Designing a minibinder against FliT

The target is the flagellar protein FliT: MSLNRVTSSQVKDSETRAYCNELVSLIADSEDWDIEQALNIHNQLDTYMGESLKHNQSFYSESELEFLIAFLAKLSTIFDSEKQKLAIEIIKKQKSKGAVSKYKSNI

The starting minibinder, our first template, is: SSEEYKQAPIDAELNYVDATKERKLLKKLVEVRKKIRETEAEGDGDEAKEKIEELAEEGKKILKEMEKHPSLKQMVEAYEEIKRIKNQ

Folding the sequences together gives this model.
Amino acid sequence: MSLNRVTSSQVKDSETRAYCNELVSLIADSEDWDIEQALNIHNQLDTYMGESLKHNQSFYSESELEFLIAFLAKLSTIFDSEKQKLAIEIIKKQKSKGAVSKYKSNI
Amino acid sequence: SSEEYKQAPIDAELNYVDATKERKLLKKLVEVRKKIRETEAEGDGDEAKEKIEELAEEGKKILKEMEKHPSLKQMVEAYEEIKRIKNQ
């Protein structure tokens, strides 16, 4: 999964671009990126886009909307991958209830 | 074509609300993982194992709720709707 820096030719609104590029910097520049921070920035971006569109349905051009939807779809794929890692970790904790106890008593 | 793209943002906004619910649940799931890791760091006795089991059960419930709101599917559907409007 890769997010690329968003340029002014792709999205003219600087605040939308700043949220997107905060996400790019957080996710693309670190192996151990903070998913909670990424989720907070994503929520801020969604709120800003939603409010901007509510006040002005033409706030983004058609091509900008297509770009932003594609960007958000890539981001959702990244979060789904992280969700899958979380699910595996949590399921192991349930399944290892008895196994962890046995394992520790043998070590 | 201005009218067409105005309709697409409204539909995408509705999908954002549903995707926001899934992202809120994911944030709660991350909090559960943090609590599990904190409990493991405190110790590995029977009390810690019981706490971890309770936290894992909470996480399992969150995962089940998230299956009702798949954000990727909804983003793809919004994207396809914009394409359909452009082709009218």
């Amino acid at each position: 999964m890769s997010l690329n820096r968003v340029t002014s030719s792709q999205v003219k609104d600087s605040e939308t671009r700043a949220y997107c590029n905060e996400l790019v910097s957080l996710i693309a520049d670190s192996e151990d990126w903070d998913i909670e921070q990424a989720l907070n920035i994503h929520n801020q971006l969604d709120t800003y886009m939603g409010e901007s569109l509510k006040h002005n349905q033409s706030f983004y051009s058609e091509s900008e909307l297509e770009f932003l939807i594609a960007f958000l779809a890539k981001l959702s794929t990244i979060f789904d991958s992280e969700k899958q890692k979380l699910a595996i970790e949590i399921i192991k904790k349930q399944k290892s209830k008895g196994a962890v106890s046995k394992y520790k008593s043998n070590i | 074509s201005s009218e067409e793209y105005k309709q697409a943002p409204i539909d995408a906004e509705l999908n954002y609300v549903d995707a926001t619910k899934e992202r809120k649940l994911l944030k709660k799931l991350v909090e559960v993982r943090k609590k599990i890791r904190e409990t493991e760091a405190e110790g590995d006795g029977d009390e810690a194992k019981e706490k971890i089991e309770e936290l894992a059960e909470e996480g399992k419930k969150i995962l089940k709720e998230m299956e009702k709101h798949p954000s990727l599917k909804q983003m793809v559907e919004a994207y396809e709707e914009i394409k359909r409007i452009k082709n009218q």

Every structure and binding outcome described here is a computer prediction rather than a measurement.

1. The first mutant combines I10L and L72W, and it scores level with the template, which stays in place. Binder position 10 goes from having no steady partner to grazing target L53. In the binder's fourth helix, tryptophan rests against target S76, where leucine only brushes A73 and S76. The added contact brings no net benefit.

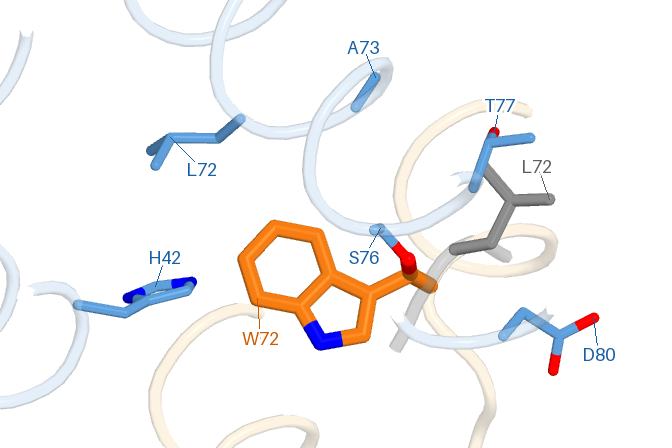
L72W, with the old side chain in gray, the new one in orange and target residues, including A73, S76 and D80, in blue. Here and below, any dashes link polar atoms that lie close in one sampled model; the text counts only contacts that most of the models share.

2. With K27N and V32W, predicted binding is weaker. In the template, binder K27 hydrogen-bonds to target N40, and V32 lightly touches target I90. The mutant cannot be placed confidently on FliT. Asparagine may be too short to keep the bond, or tryptophan too bulky for its site, but the two effects cannot be separated.

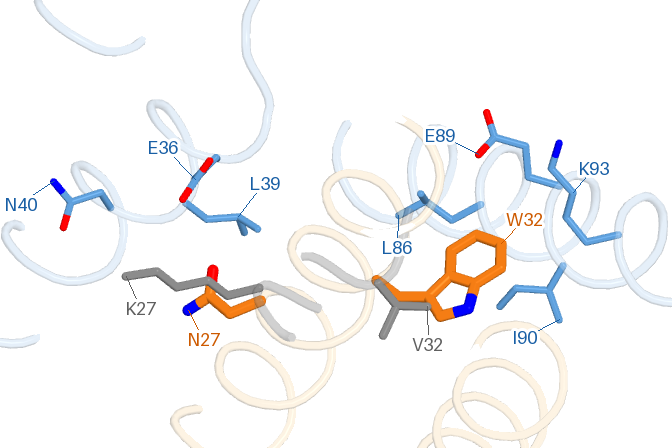
K27N and V32W, with target residues including N40 and I90.

3. Pairing R23Q with M66Y gives a mutant that underperforms in silico. Binder R23 lies against target L39 and H42, hydrogen-bonds to H42 and forms a salt bridge with D46, while binder M66 leans on target K83. No reliable binding position emerges for the mutant. Losing arginine's charge and reach is a plausible cause, though the tyrosine could also contribute.

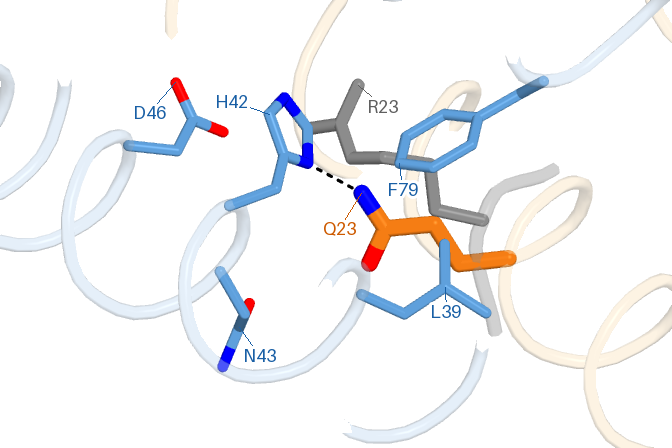
R23Q, with target residues including L39, H42 and D46.

4. The mutant carrying P9I and D46E is predicted to bind far better, and it becomes the template. Isoleucine meets target L65 just as proline does, and binder position 46 has no steady contact in either form. Elsewhere, binder E22 gains a salt bridge to target K83, and binder L72 settles against target F79 and D80. Removing a proline may steady the first helix, although neither mutation is tested alone.

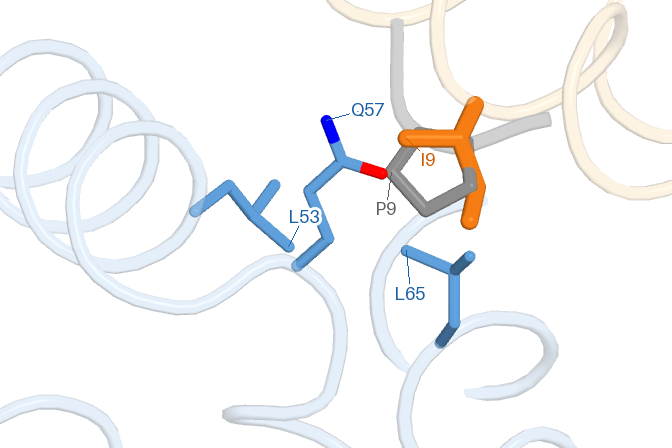
P9I, with target L53, Q57 and L65.

5. Next come I36K and A56D, which together score far below the template. Binder I36 and A56, on the second and third helices, both sit against target K93, and A56 also meets target Q94. The mutant's placement is too uncertain to read contacts from. These sites probably suit nonpolar groups that can lie along the lysine's carbon chain, and a new lysine could also repel it.

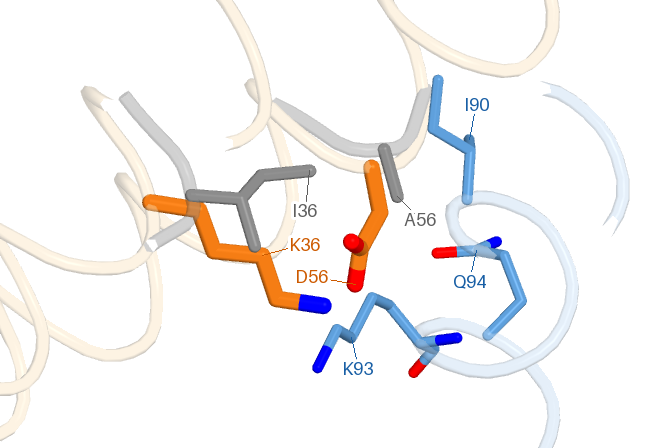
A56D and I36K, overlaid on the template's pose, with target I90, K93 and Q94.

6. E50K and E53N make predicted binding far stronger, and both are carried forward. Binder E53 only skims target Q94, whereas asparagine makes a backbone hydrogen bond with it. Position 50 has no lasting contact before or after. At the other end of the interface, binder K6 and I10 gain contact with target L65, and binder L14 with target L53, suggesting a better-seated first helix.

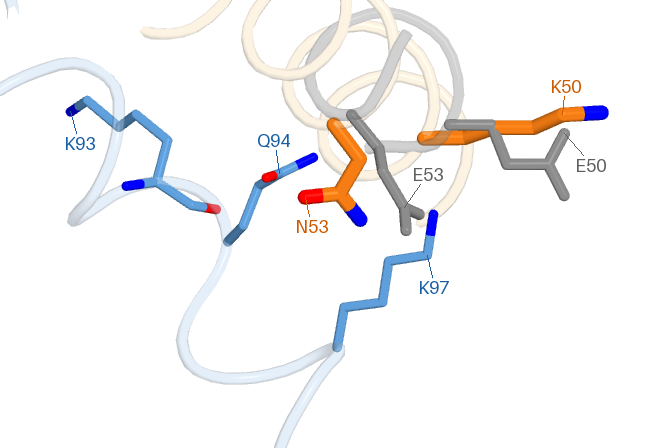
E53N and E50K, with target K93, Q94 and K97.

7. A mutant with Y5R and I10A is predicted to bind far worse. Binder Y5 lies against target E62 and E66, and arginine replaces that packing with salt bridges. Alanine loses the hold that binder I10 has on target Q57 and L65, and nearby binder K6 and L14 also lose contacts. The new charge pairs apparently cannot make up for looser packing along the first helix.

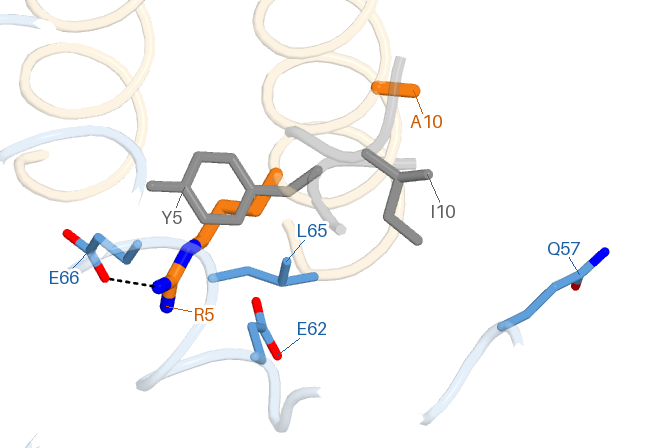
Y5R and I10A, with target Q57, E62, L65 and E66.

8. When N53D is combined with L72R, the design underperforms in silico by a wide margin. Aspartate still hydrogen-bonds to target Q94. Arginine stays against target S76 and D80 and adds a salt bridge to the latter, but gives up leucine's contact with F79. A charge beside that aromatic ring may be costly, though the aspartate could share the blame.

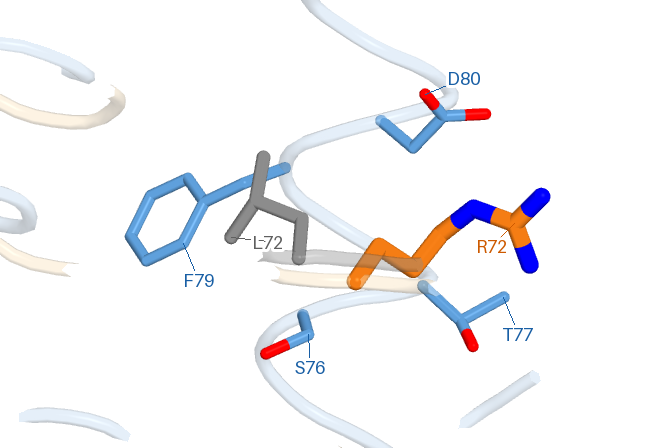
L72R, with target S76, T77, F79 and D80.

9. On its own, the reversal K50E scores far below the template. Neither residue holds a steady contact with FliT, so local contacts do not explain the result. The first-helix contacts with target L65 and L53 gained in mutant 6 disappear again. Binder K50 therefore matters in this background, perhaps through overall charge or an effect on the binder's own fold.

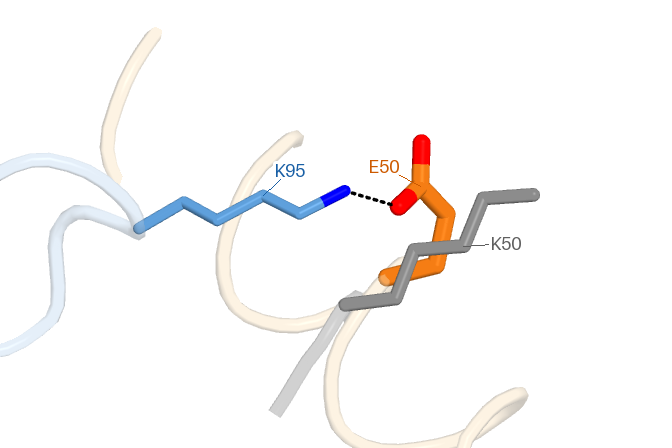
K50E, with target K95.

10. Predicted binding for the pair R33Q and L72A is far weaker. Glutamine keeps arginine's contact with target L86 and hydrogen-bonds to E89. Alanine touches target S76, T77 and D80 but no longer reaches F79. As in mutant 8, losing F79 accompanies a large drop, which hints that binder position 72 needs hydrophobic bulk, although both mutants carry a second mutation.

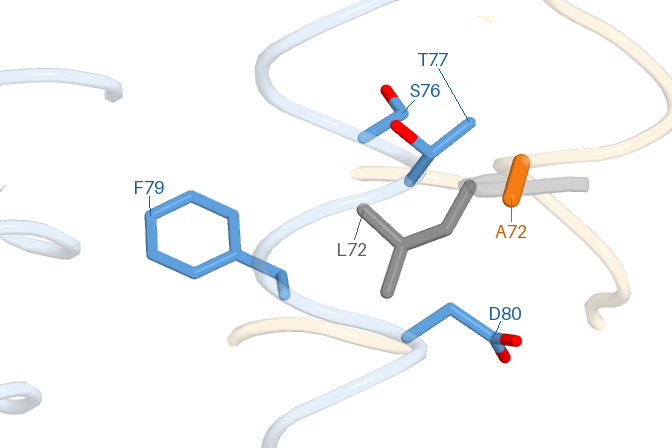
L72A, with target S76, T77, F79 and D80.

11. The single mutant L29N is predicted to bind far worse. From the binder's second helix, leucine spans target L86 and I90, while asparagine retains only L86. The two side chains are similar in size, so the likely problem is polarity: an amide gives up favorable interactions with water and finds no hydrogen-bond partner in these greasy side chains.

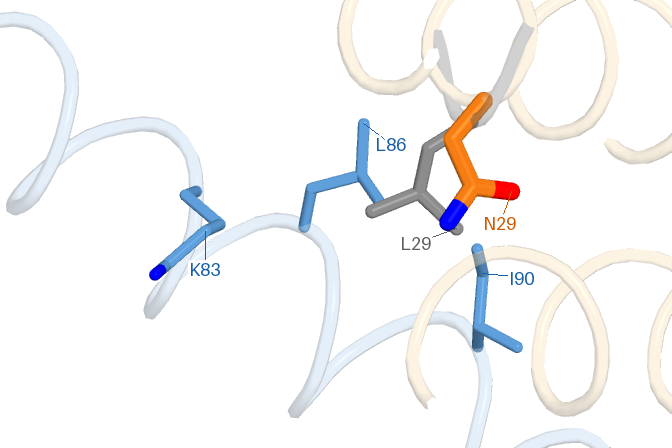
L29N, with target K83, L86 and I90.

12. E13I outperforms the template in silico and takes its place. The glutamate, in the binder's first helix, touches target I69 and hydrogen-bonds to its backbone. Isoleucine gives up that bond but nestles among target M49, L53, I69 and L72. A branched nonpolar side chain appears to suit this hydrophobic patch better than a charged one.

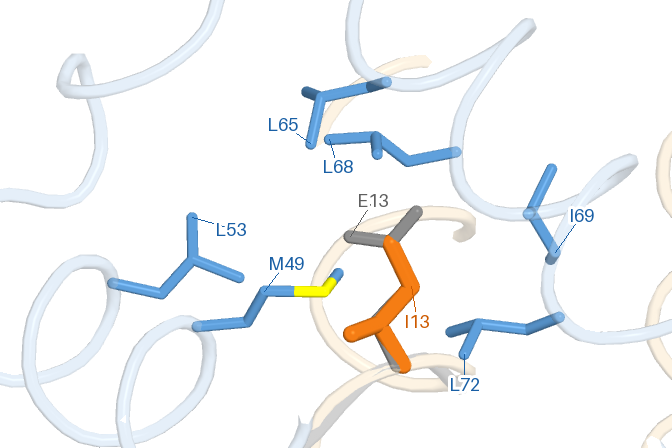
E13I, with target residues including M49, L53, I69 and L72.

13. Introducing V30Y and R37Y leaves predicted binding about the same, so neither is kept. Tyrosine at binder position 30 retains valine's contact with target I35 and extends to E36 and L86. At position 37, a salt bridge to target E89 becomes a hydrogen bond, with added packing against K93. The gains and losses may simply cancel.

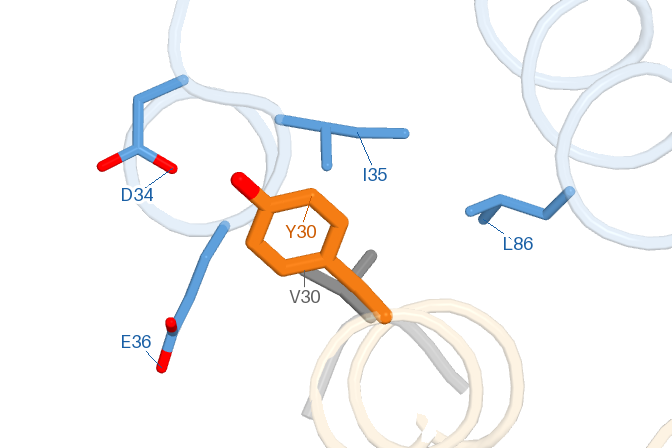
V30Y, with target D34, I35, E36 and L86.

14. D18Q together with V32I scores on a par with the template, which is retained. Glutamine drops the salt bridge between binder D18 and target K54, and isoleucine, like valine, only grazes target I90. That bridge seems dispensable, though a new one between binder K34 and target E36 may offset its loss.

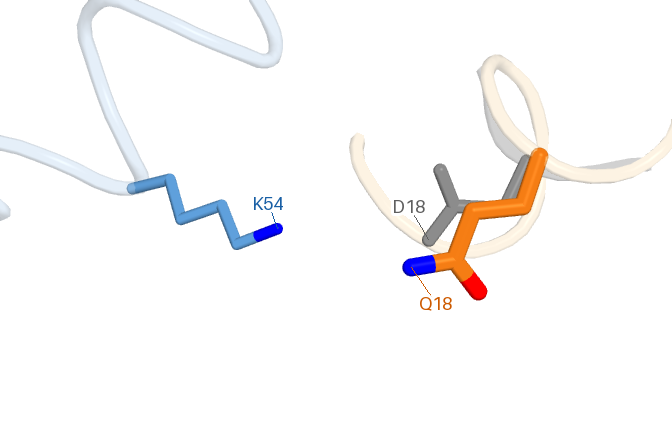
D18Q, with target K54.

15. With E22Q alone, the design is predicted to bind worse. Binder E22 sits near the like charge of target D80 but also forms a salt bridge with K83. Glutamine removes both interactions and finds no steady partner of its own. The attraction to the lysine appears to be worth more than relief from the repulsion.

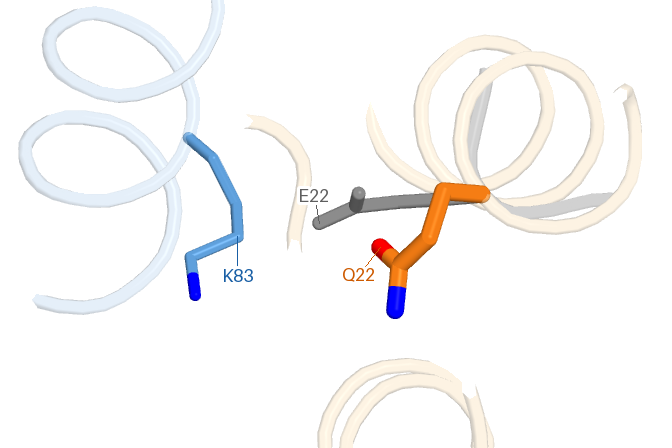
E22Q, with target K83.

16. The M75I mutant matches the template in silico and is set aside. Methionine, in the binder's fourth helix, rests on target L72 and S76. Isoleucine meets target I69 instead, while binder V76 picks up target A73. One nonpolar arrangement seems about as good as the other.

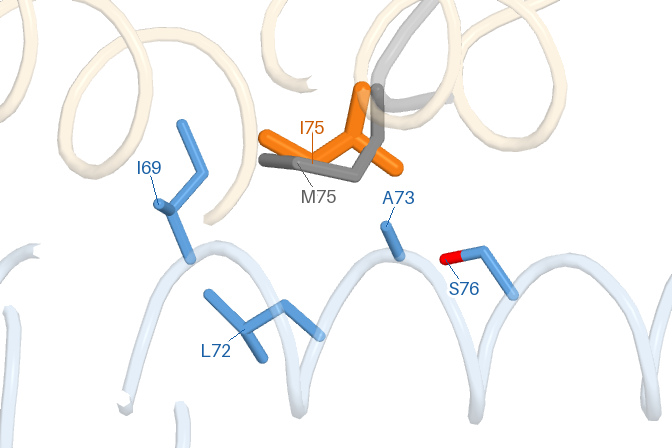
M75I, with target I69, L72, A73 and S76.

17. For D18E plus V32M, predicted binding is essentially unchanged, and the template stays. The longer glutamate preserves the salt bridge to target K54, while methionine loses valine's faint touch on target I90. Along with mutant 14, this suggests that both binder positions tolerate moderate changes.

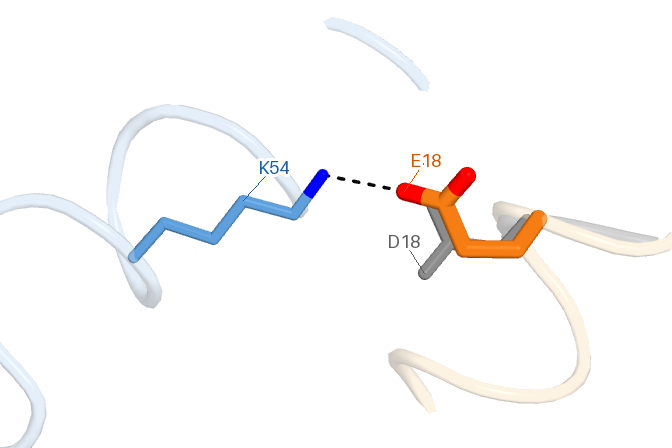
D18E, with target K54.

18. Y79F is predicted to bind about as well as the template and is not adopted. Either ring lies against target I69, A70 and A73 from the binder's fourth helix. Because the only difference is tyrosine's hydroxyl group, the ring probably supplies whatever this position contributes.

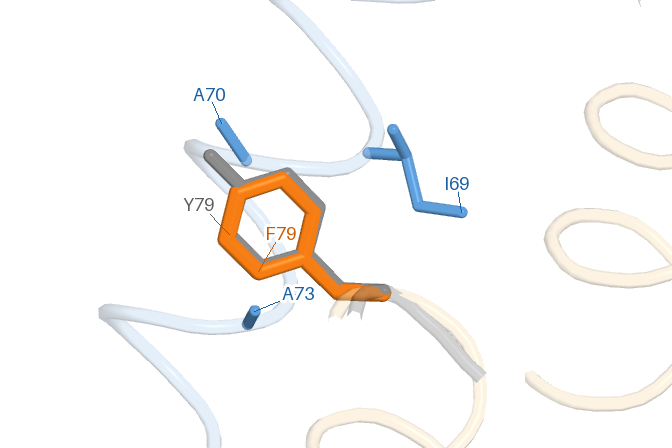
Y79F, with target I69, A70 and A73.

The best design overall is mutant 12, which carries P9I, E13I, D46E, E50K and E53N and is predicted, with a confidently modelled interface, to bind far better than the start. Its sequence is: SSEEYKQAIIDAILNYVDATKERKLLKKLVEVRKKIRETEAEGDGEEAKKKINELAEEGKKILKEMEKHPSLKQMVEAYEEIKRIKNQ

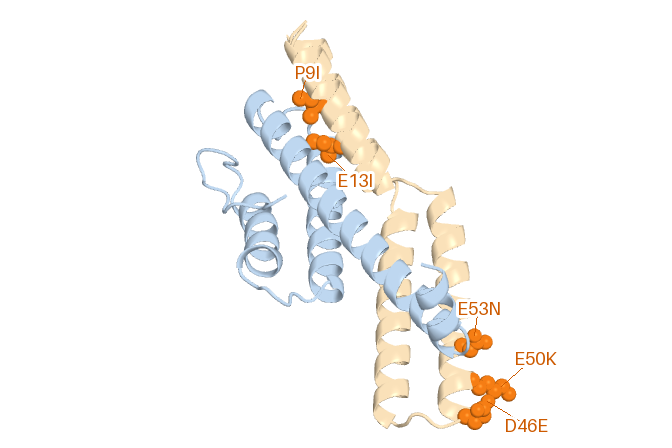
The final complex, with FliT in pale blue, the binder in pale orange and the side chains that differ from the start as orange spheres.

The predictions favor a binder that covers FliT's hydrophobic patches with nonpolar side chains. On the first helix, I9, I10, I13 and L14 cover the surface around target M49, L53, L65 and I69, with Y5 packed alongside. Binder L29 spans target L86 and I90, and binder L72 reaches target F79. The evidence is cleanest for positions 13 and 29, each tested alone.

Around these patches, the predictions favor an acid at binder position 22 to pair with target K83, and lysine over glutamate at position 50, despite its lack of steady contact. Paired mutations give more tentative support to binder R23 beside target H42 and D46, and to binder N53 beside target Q94. Binder positions 18, 32, 75 and 79 accept conservative changes.

The changes to avoid are those that put polar or charged groups on hydrophobic contacts, as at binder positions 13 and 29 and probably 36, 56 and 72. Shrinking I10 or L72 to alanine and leaving a proline at position 9 also look unfavorable. In these predictions, a new salt bridge is no guarantee of stronger binding when packing is lost along the way.